# Side-chain replacements in a minibinder against Arabidopsis At4g11521

The site on the Gnk2-homologous domain of At4g11521, a putative cysteine-rich receptor-like protein kinase from Arabidopsis thaliana, posed a mixed chemical problem. A binder had to cover aromatic and aliphatic side chains on strands and loops while accommodating the charged and polar groups among them. All structures and binding outcomes here were computed, and no affinity was measured.

Target sequence: QTCFNGYFKPNGTYDLNRRRILSSLASKVTAHNGFYSSTIGQNPNQMFIISMCIPGTKPERCSDCIKGSTDGLLRSCPNQTVGYVWPDCCMVRYSNISF

Starting binder sequence: SMTLSEVLRRIDEMKEAALRRGGLTEQQIQEVGFEMVTLVARNFRGPESDINKLLAAIFRAVRRLRAAQ

Backbone model:
Amino acid sequence: QTCFNGYFKPNGTYDLNRRRILSSLASKVTAHNGFYSSTIGQNPNQMFIISMCIPGTKPERCSDCIKGSTDGLLRSCPNQTVGYVWPDCCMVRYSNISF
Amino acid sequence: SMTLSEVLRRIDEMKEAALRRGGLTEQQIQEVGFEMVTLVARNFRGPESDINKLLAAIFRAVRRLRAAQ
Repeated sequence: QTCFNGYFKPNGTYDLNRRRILSSLASKVTAHNGFYSSTIGQNPNQMFIISMCIPGTKPERCSDCIKGSTDGLLRSCPNQTVGYVWPDCCMVRYSNISF
Repeated sequence: SMTLSEVLRRIDEMKEAALRRGGLTEQQIQEVGFEMVTLVARNFRGPESDINKLLAAIFRAVRRLRAAQ
């Protein structure tokens, strides 16, 4: 995983937005045929999410890859405003900067 | 916005430039892959089937870069 850019207050609004979308991301990606992009919250706590699975990946495998990735980001990026990971079959990125 | 063909060509150009540079770390490869994803998100509007073609091309490019190291 890679974490960078600024820092947010733990358990502040940005952190809550981040946790909310990361916890539901696997279901959103699988429901959107393996590609999901969205904006969560409002300034100054607005965040942007993008995530995908390799096309053709079975929904369960896609879900498992995303869940592992989001769990890893929460552990490795405890308070950074940008984080991303790219395992072989999926990717996840959250950011306070619009894509 | 860009057409499907234009985005595919740009992805291929980014991959080839990275291959010519050589010596990329895993983090640098992921940054190149993310730049390709950002290119799609910013520039392409089209049906899901075309999005899937672009995503497949991006994953192939990242795998190619990883294999070259």

The 69-residue binder met the target with its second and third helices. Each mutant was made from, and compared with, the best design so far, called the working design.

## Serine 49 to alanine and asparagine 52 to glutamine

In the binder's third helix, Ser49 had no steady target contact and Asn52 rested on target Pro55. The double mutant was predicted to bind better and became the working design. Ala49 made no lasting contact either, but Gln52 hydrogen-bonded to the backbone of target Asn33. Glutamine's longer reach may have helped, although neither replacement was tested alone.

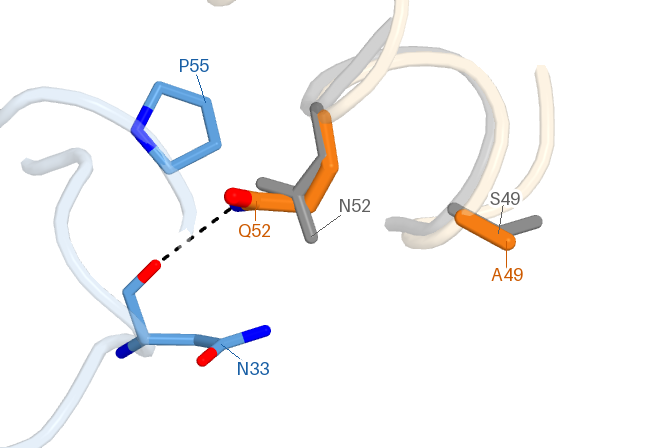
Asparagine 52 to glutamine and serine 49 to alanine, with target Asn33 and Pro55; old side chains are gray, new ones orange and target residues blue. The close-ups each come from a single predicted structure, whose polar contacts are dashed; the text follows the consensus of the predictions, so the two can differ.

## Leucine 55 to valine and arginine 63 to leucine

Binder Leu55 lay against target Phe35, Met52 and Pro55, while Arg63 formed a salt bridge with target Asp88. Predicted binding was about the same, and neither replacement was kept. Val55 retained those partners and Leu63 had none. Binder Ile51 and Ile58 gained contacts with target Phe35 and Met52, respectively, perhaps offsetting the lost bridge.

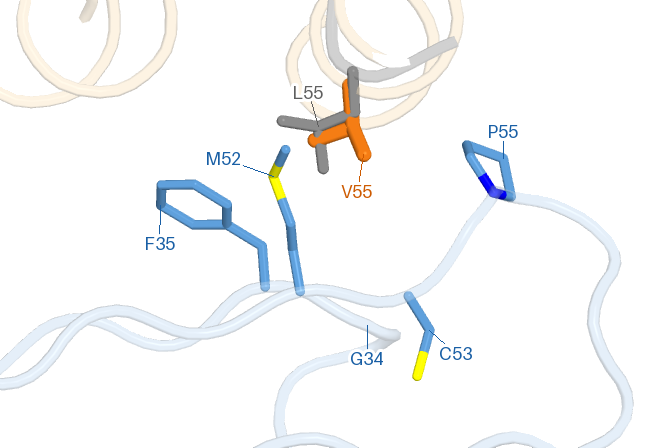
Leucine 55 to valine, with target Phe35, Met52 and Pro55.

## Glutamine 52 to glutamate

Binder Gln52 hydrogen-bonded to the target's Asn33 backbone. With glutamate there, the design was predicted to bind worse. Glu52 lay on target Pro55 without that bond, plausibly because a carboxylate cannot donate a hydrogen to a backbone carbonyl.

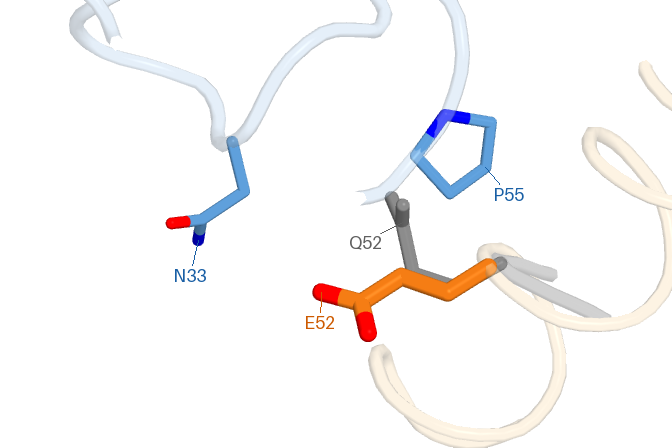
Glutamine 52 to glutamate, with target Asn33 and Pro55.

## Arginine 66 to glutamate

Late in the third helix, binder Arg66 hydrogen-bonded to the backbone of target Trp86. This mutant was predicted to bind worse. Glu66 found no steady partner. Binder Ile51 gained target Phe35, but Gln27, Val62 and Arg63 lost target Thr2, Trp86 and Asp88, respectively. Losing a donor and placing an acid near Asp88 probably both hurt.

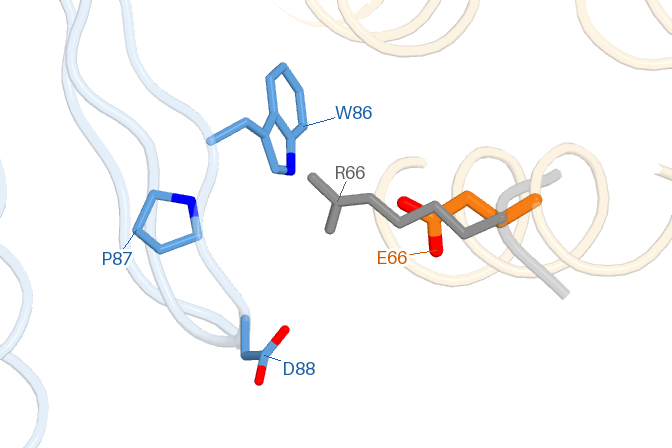
Arginine 66 to glutamate, with target Trp86, Pro87 and Asp88.

## Arginine 66 to glutamine

A neutral amide next replaced the arginine bonded to the target's Trp86 backbone. The mutant was predicted to bind far worse. Gln66 made no stable contact, and binder Arg63 again lost its salt bridge while Ile51 gained target Phe35. Arginine's reach and charge therefore seemed to matter, though the contacts did not explain why glutamine fared worse than glutamate.

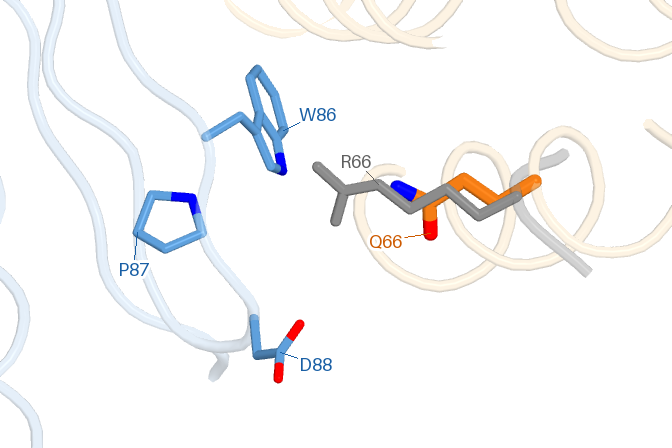
Arginine 66 to glutamine, with target Trp86, Pro87 and Asp88.

## Glutamate 31 to arginine

In the second helix, binder Glu31 lay against and hydrogen-bonded to target Tyr84, and formed a salt bridge with target Arg93. The charge reversal was predicted to bind far worse. No reliable bound arrangement emerged, so new contacts could not be assigned. Repulsion from Arg93 was a likely cause.

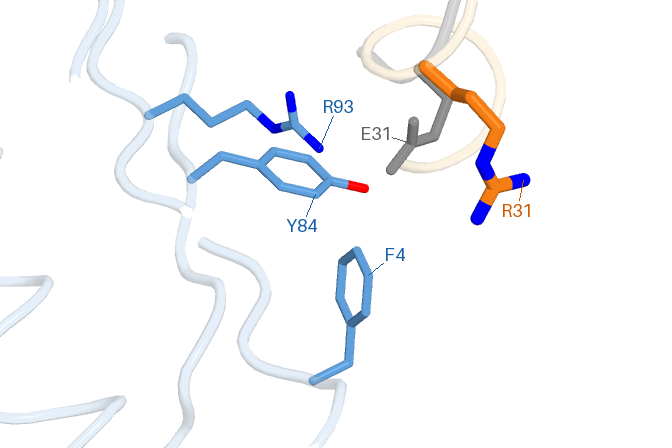
Glutamate 31 to arginine, with target Phe4, Tyr84 and Arg93.

## Glutamine 52 to phenylalanine

An aromatic ring took the place of the binder amide bonded to target Asn33. This version was predicted to bind far worse. Phe52 leaned on Asn33 but could not hydrogen-bond to it, suggesting that nonpolar bulk was a poor substitute at this loop.

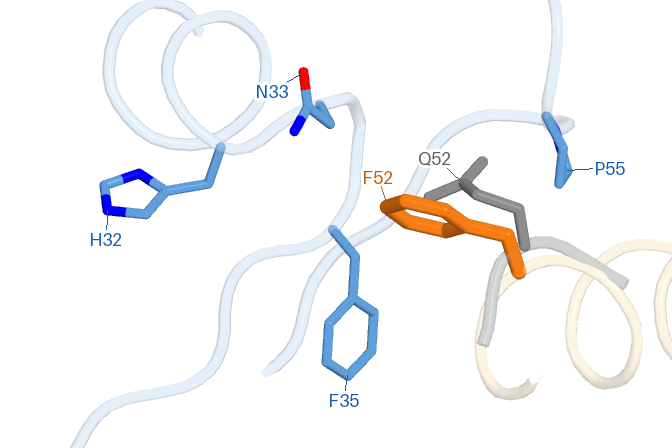
Glutamine 52 to phenylalanine, with target His32, Asn33, Phe35 and Pro55.

## Leucine 55 to isoleucine and arginine 66 to histidine

Binder Leu55 touched target Phe35, Met52 and Pro55, and Arg66 bonded to the target's Trp86 backbone. Together, the replacements were predicted to bind worse. Ile55 kept the same neighbors, whereas His66 had no steady contact. Suspicion fell on the shorter histidine, but this pair alone could not settle it.

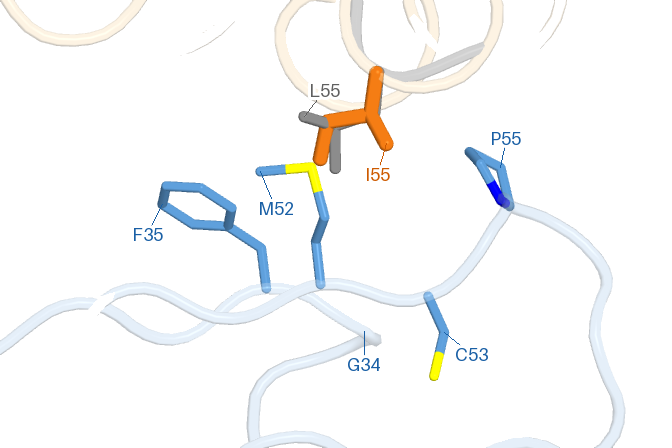
Leucine 55 to isoleucine, with target Phe35, Met52 and Pro55.

## Phenylalanine 59 to tryptophan

In the third helix, binder Phe59 nestled among target Met52, Cys53, Ile54, Pro55, Trp86, Cys89 and Cys90. The tryptophan mutant was predicted to bind worse. Trp59 kept these partners and added target Asp88, which now paired with binder Arg66 instead of Arg63. Binder Glu31 also lost its bridge to target Arg93. The larger ring may have shifted the binder out of its fit.

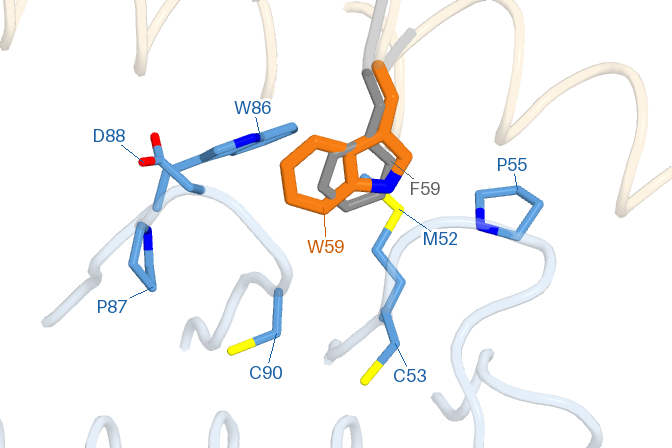
Phenylalanine 59 to tryptophan, with target Met52, Cys53, Pro55, Trp86, Asp88 and Cys90.

## Arginine 42 to glutamate

Arg42, in the binder's second helix, lay against the target's last residue, Phe99, and hydrogen-bonded to its backbone. With glutamate, the design was predicted to bind far worse. Glu42 still touched Phe99 but lacked the bond, presumably because it offered no donor. Binder Phe34 lost Phe99, and the salt bridges of binder Glu31 and Arg63 disappeared.

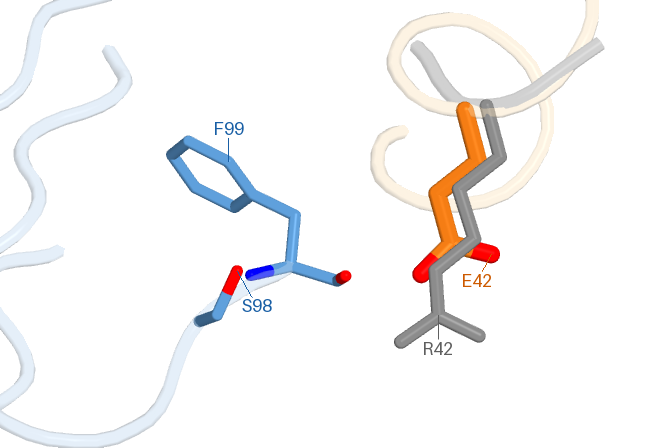
Arginine 42 to glutamate, with target Ser98 and Phe99.

## Glutamine 52 to lysine

A long, basic side chain replaced the binder's Gln52, partner of the target's Asn33 backbone. The result was predicted to bind far worse. Although lysine can donate hydrogen bonds, Lys52 simply rested on target Pro55. The position apparently needed glutamine's particular length and neutral amide.

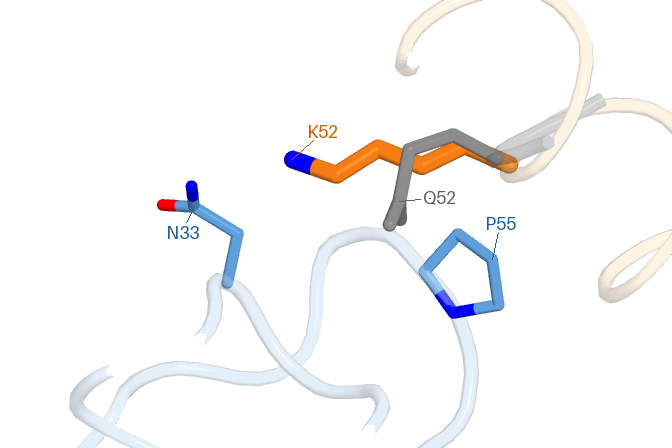
Glutamine 52 to lysine, with target Asn33 and Pro55.

## Leucine 55 to isoleucine

Binder Leu55, set against target Phe35, Met52 and Pro55, was now replaced on its own. The mutant was predicted to bind better and became the working design. Ile55 had the same partners, so the contacts did not explain the gain; its branching may have fitted more snugly. This also implicated His66 in the earlier double mutant's decline.

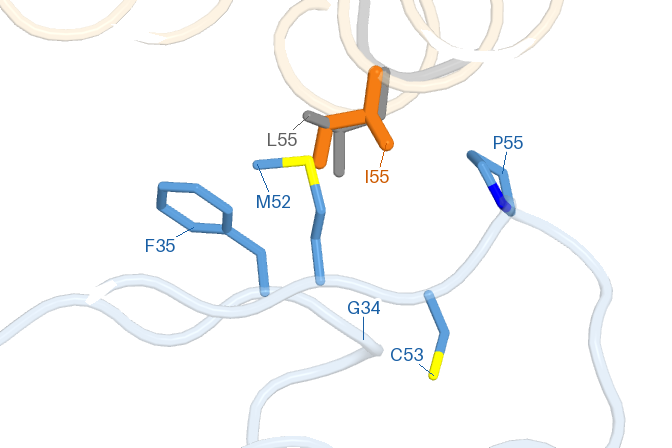
Leucine 55 to isoleucine, with target Phe35, Met52 and Pro55.

## Glutamate 48 to arginine

Early in the third helix, binder Glu48 hydrogen-bonded to target Asn33. Predicted binding was essentially unchanged, and Glu48 stayed. Arg48 bonded instead to the backbone of target His32, so one polar contact seemingly stood in for another.

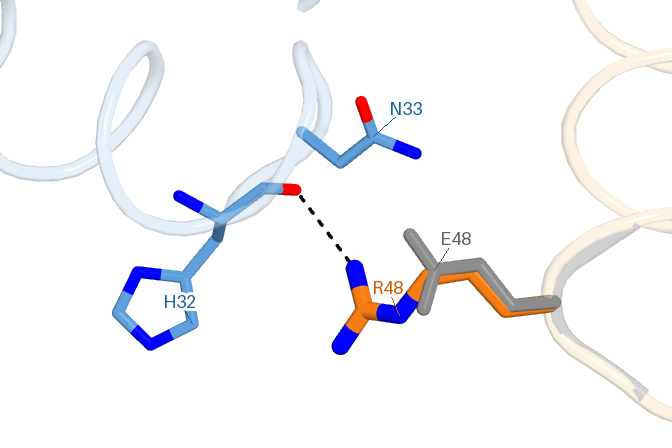
Glutamate 48 to arginine, with target His32 and Asn33.

## Serine 5 to glutamate

Ser5, in the binder's first helix, had no steady contact with the target. The mutant was predicted to bind about as well and was not adopted. Glu5 likewise stayed clear of the target, which probably explained the indifference.

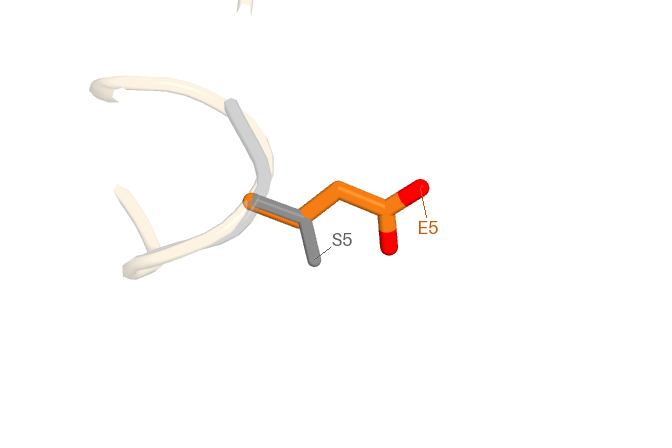
Serine 5 to glutamate, with no target residue near enough to draw.

## Phenylalanine 34 to leucine

In the second helix, binder Phe34 pressed against target Arg93. The leucine mutant was predicted to bind better and was carried forward. Leu34 touched target Tyr84 and Trp86 as well as Arg93, and binder Thr38 gained a hydrogen bond to Arg93. The smaller, flexible side chain probably let the helix settle more closely.

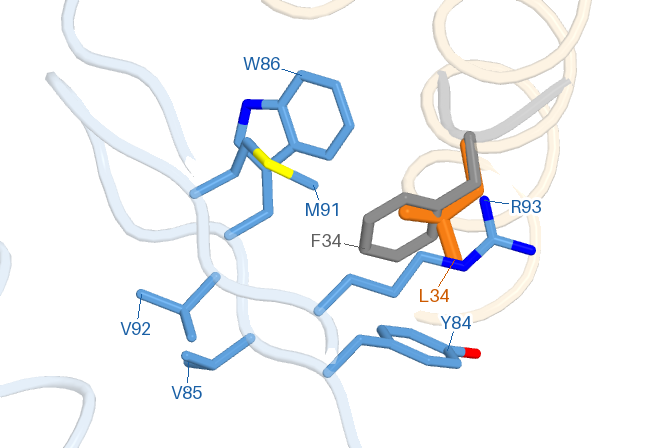
Phenylalanine 34 to leucine, with target Tyr84, Trp86 and Arg93.

## Glutamine 30 to tyrosine

One helical turn away, binder Gln30 lay against target Tyr84 and Trp86. With tyrosine, the design was predicted to bind far worse. Tyr30 touched the same residues, leaving the loss unexplained by contacts, although a rigid ring may have crowded them.

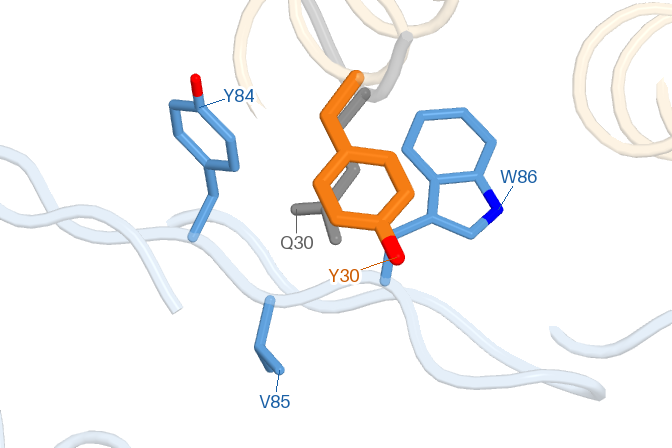
Glutamine 30 to tyrosine, with target Tyr84, Val85 and Trp86.

## Glutamine 30 to serine and glutamate 48 to phenylalanine

Binder Gln30 touched target Tyr84 and Trp86, while Glu48 lay against and hydrogen-bonded to target Asn33. The pair was predicted to bind worse. Ser30 only grazed its neighbors, and Phe48 rested on target Asn33 and Phe35.

Binder Val37 and Ala41 gained target Phe99, and Phe59 gained target Met91. However, binder Glu31 lost its bond to target Tyr84, Leu34 lost target Trp86, and Val37 lost target Ile50. The second helix seemed to have shifted, though neither replacement could be blamed alone.

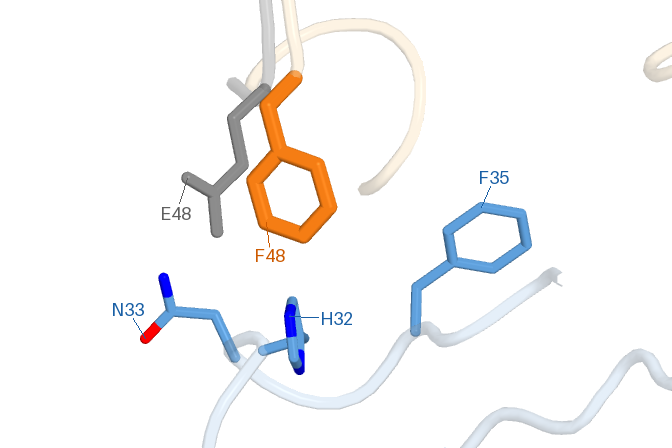
Glutamate 48 to phenylalanine, with target His32, Asn33 and Phe35.

## Glutamate 48 to serine

A small hydroxyl side chain replaced binder Glu48, which touched and hydrogen-bonded to target Asn33. Predicted binding held roughly level, and the working design was retained. Ser48 scarcely reached Asn33, suggesting that the original bond contributed little.

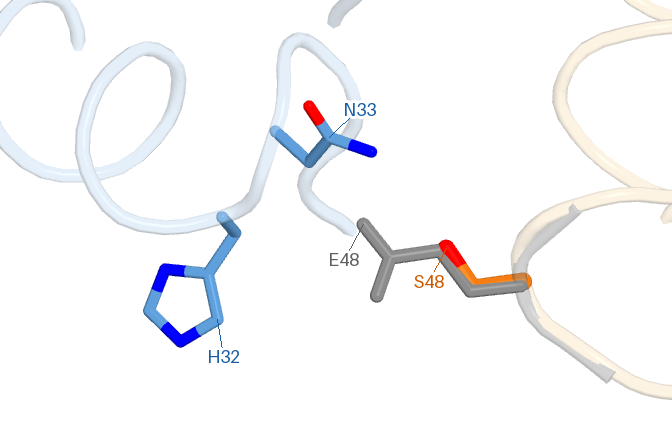
Glutamate 48 to serine, with target His32 and Asn33.

## Leucine 34 to phenylalanine and glutamate 48 to valine

Binder Leu34 contacted target Tyr84, Trp86 and Arg93, and Glu48 bonded to target Asn33. This mutant was predicted to bind worse. Val48 touched Asn33 without bonding, Phe34 retained only Arg93, and binder Thr38 lost its bond to Arg93. Undoing the earlier gain at position 34 was the likely cause, though valine's share was unknown.

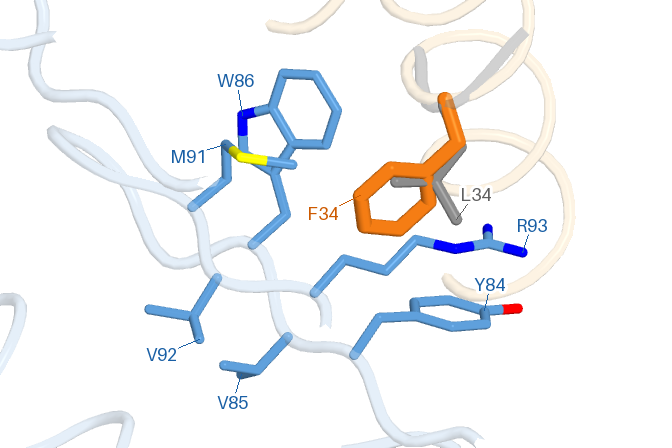
Leucine 34 to phenylalanine, with target Tyr84, Trp86 and Arg93.

## The resulting design and the target's preferences

The best design combined phenylalanine 34 to leucine, serine 49 to alanine, asparagine 52 to glutamine and leucine 55 to isoleucine. It was predicted to bind far better than the starting design, with a confidently modelled interface.

Final binder sequence: SMTLSEVLRRIDEMKEAALRRGGLTEQQIQEVGLEMVTLVARNFRGPEADIQKLIAAIFRAVRRLRAAQ

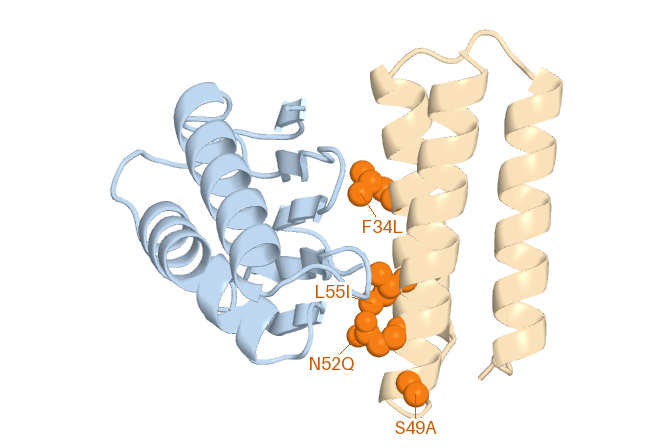
The whole final complex, with the target pale blue, the binder pale orange and side chains that differ from the start as orange spheres.

The predictions favored a nonpolar center of well-fitted side chains: binder Leu34 against target Tyr84, Trp86 and Arg93, Ile55 against target Phe35, Met52 and Pro55, and Phe59 between target Met52, Trp86 and nearby cysteines. Binder Val37, Ile51, Ala56, Ile58 and Val62 completed the packing but were not varied.

Around this center, they favored hydrogen bonds to the target backbone, from binder Arg42 to Phe99, Gln52 to Asn33 and Arg66 to Trp86. They also favored glutamine at binder position 30 and an acid at 31, facing target Tyr84 near Arg93. Binder positions 5 and 48 tolerated the polar replacements tried, and the Arg63 salt bridge appeared dispensable, at least alongside Val55. The predictions argued against larger rings at binder positions 30, 34 and 59, charge reversal at 31 or 42, a charged or aromatic residue at 52, and shorter side chains at 66.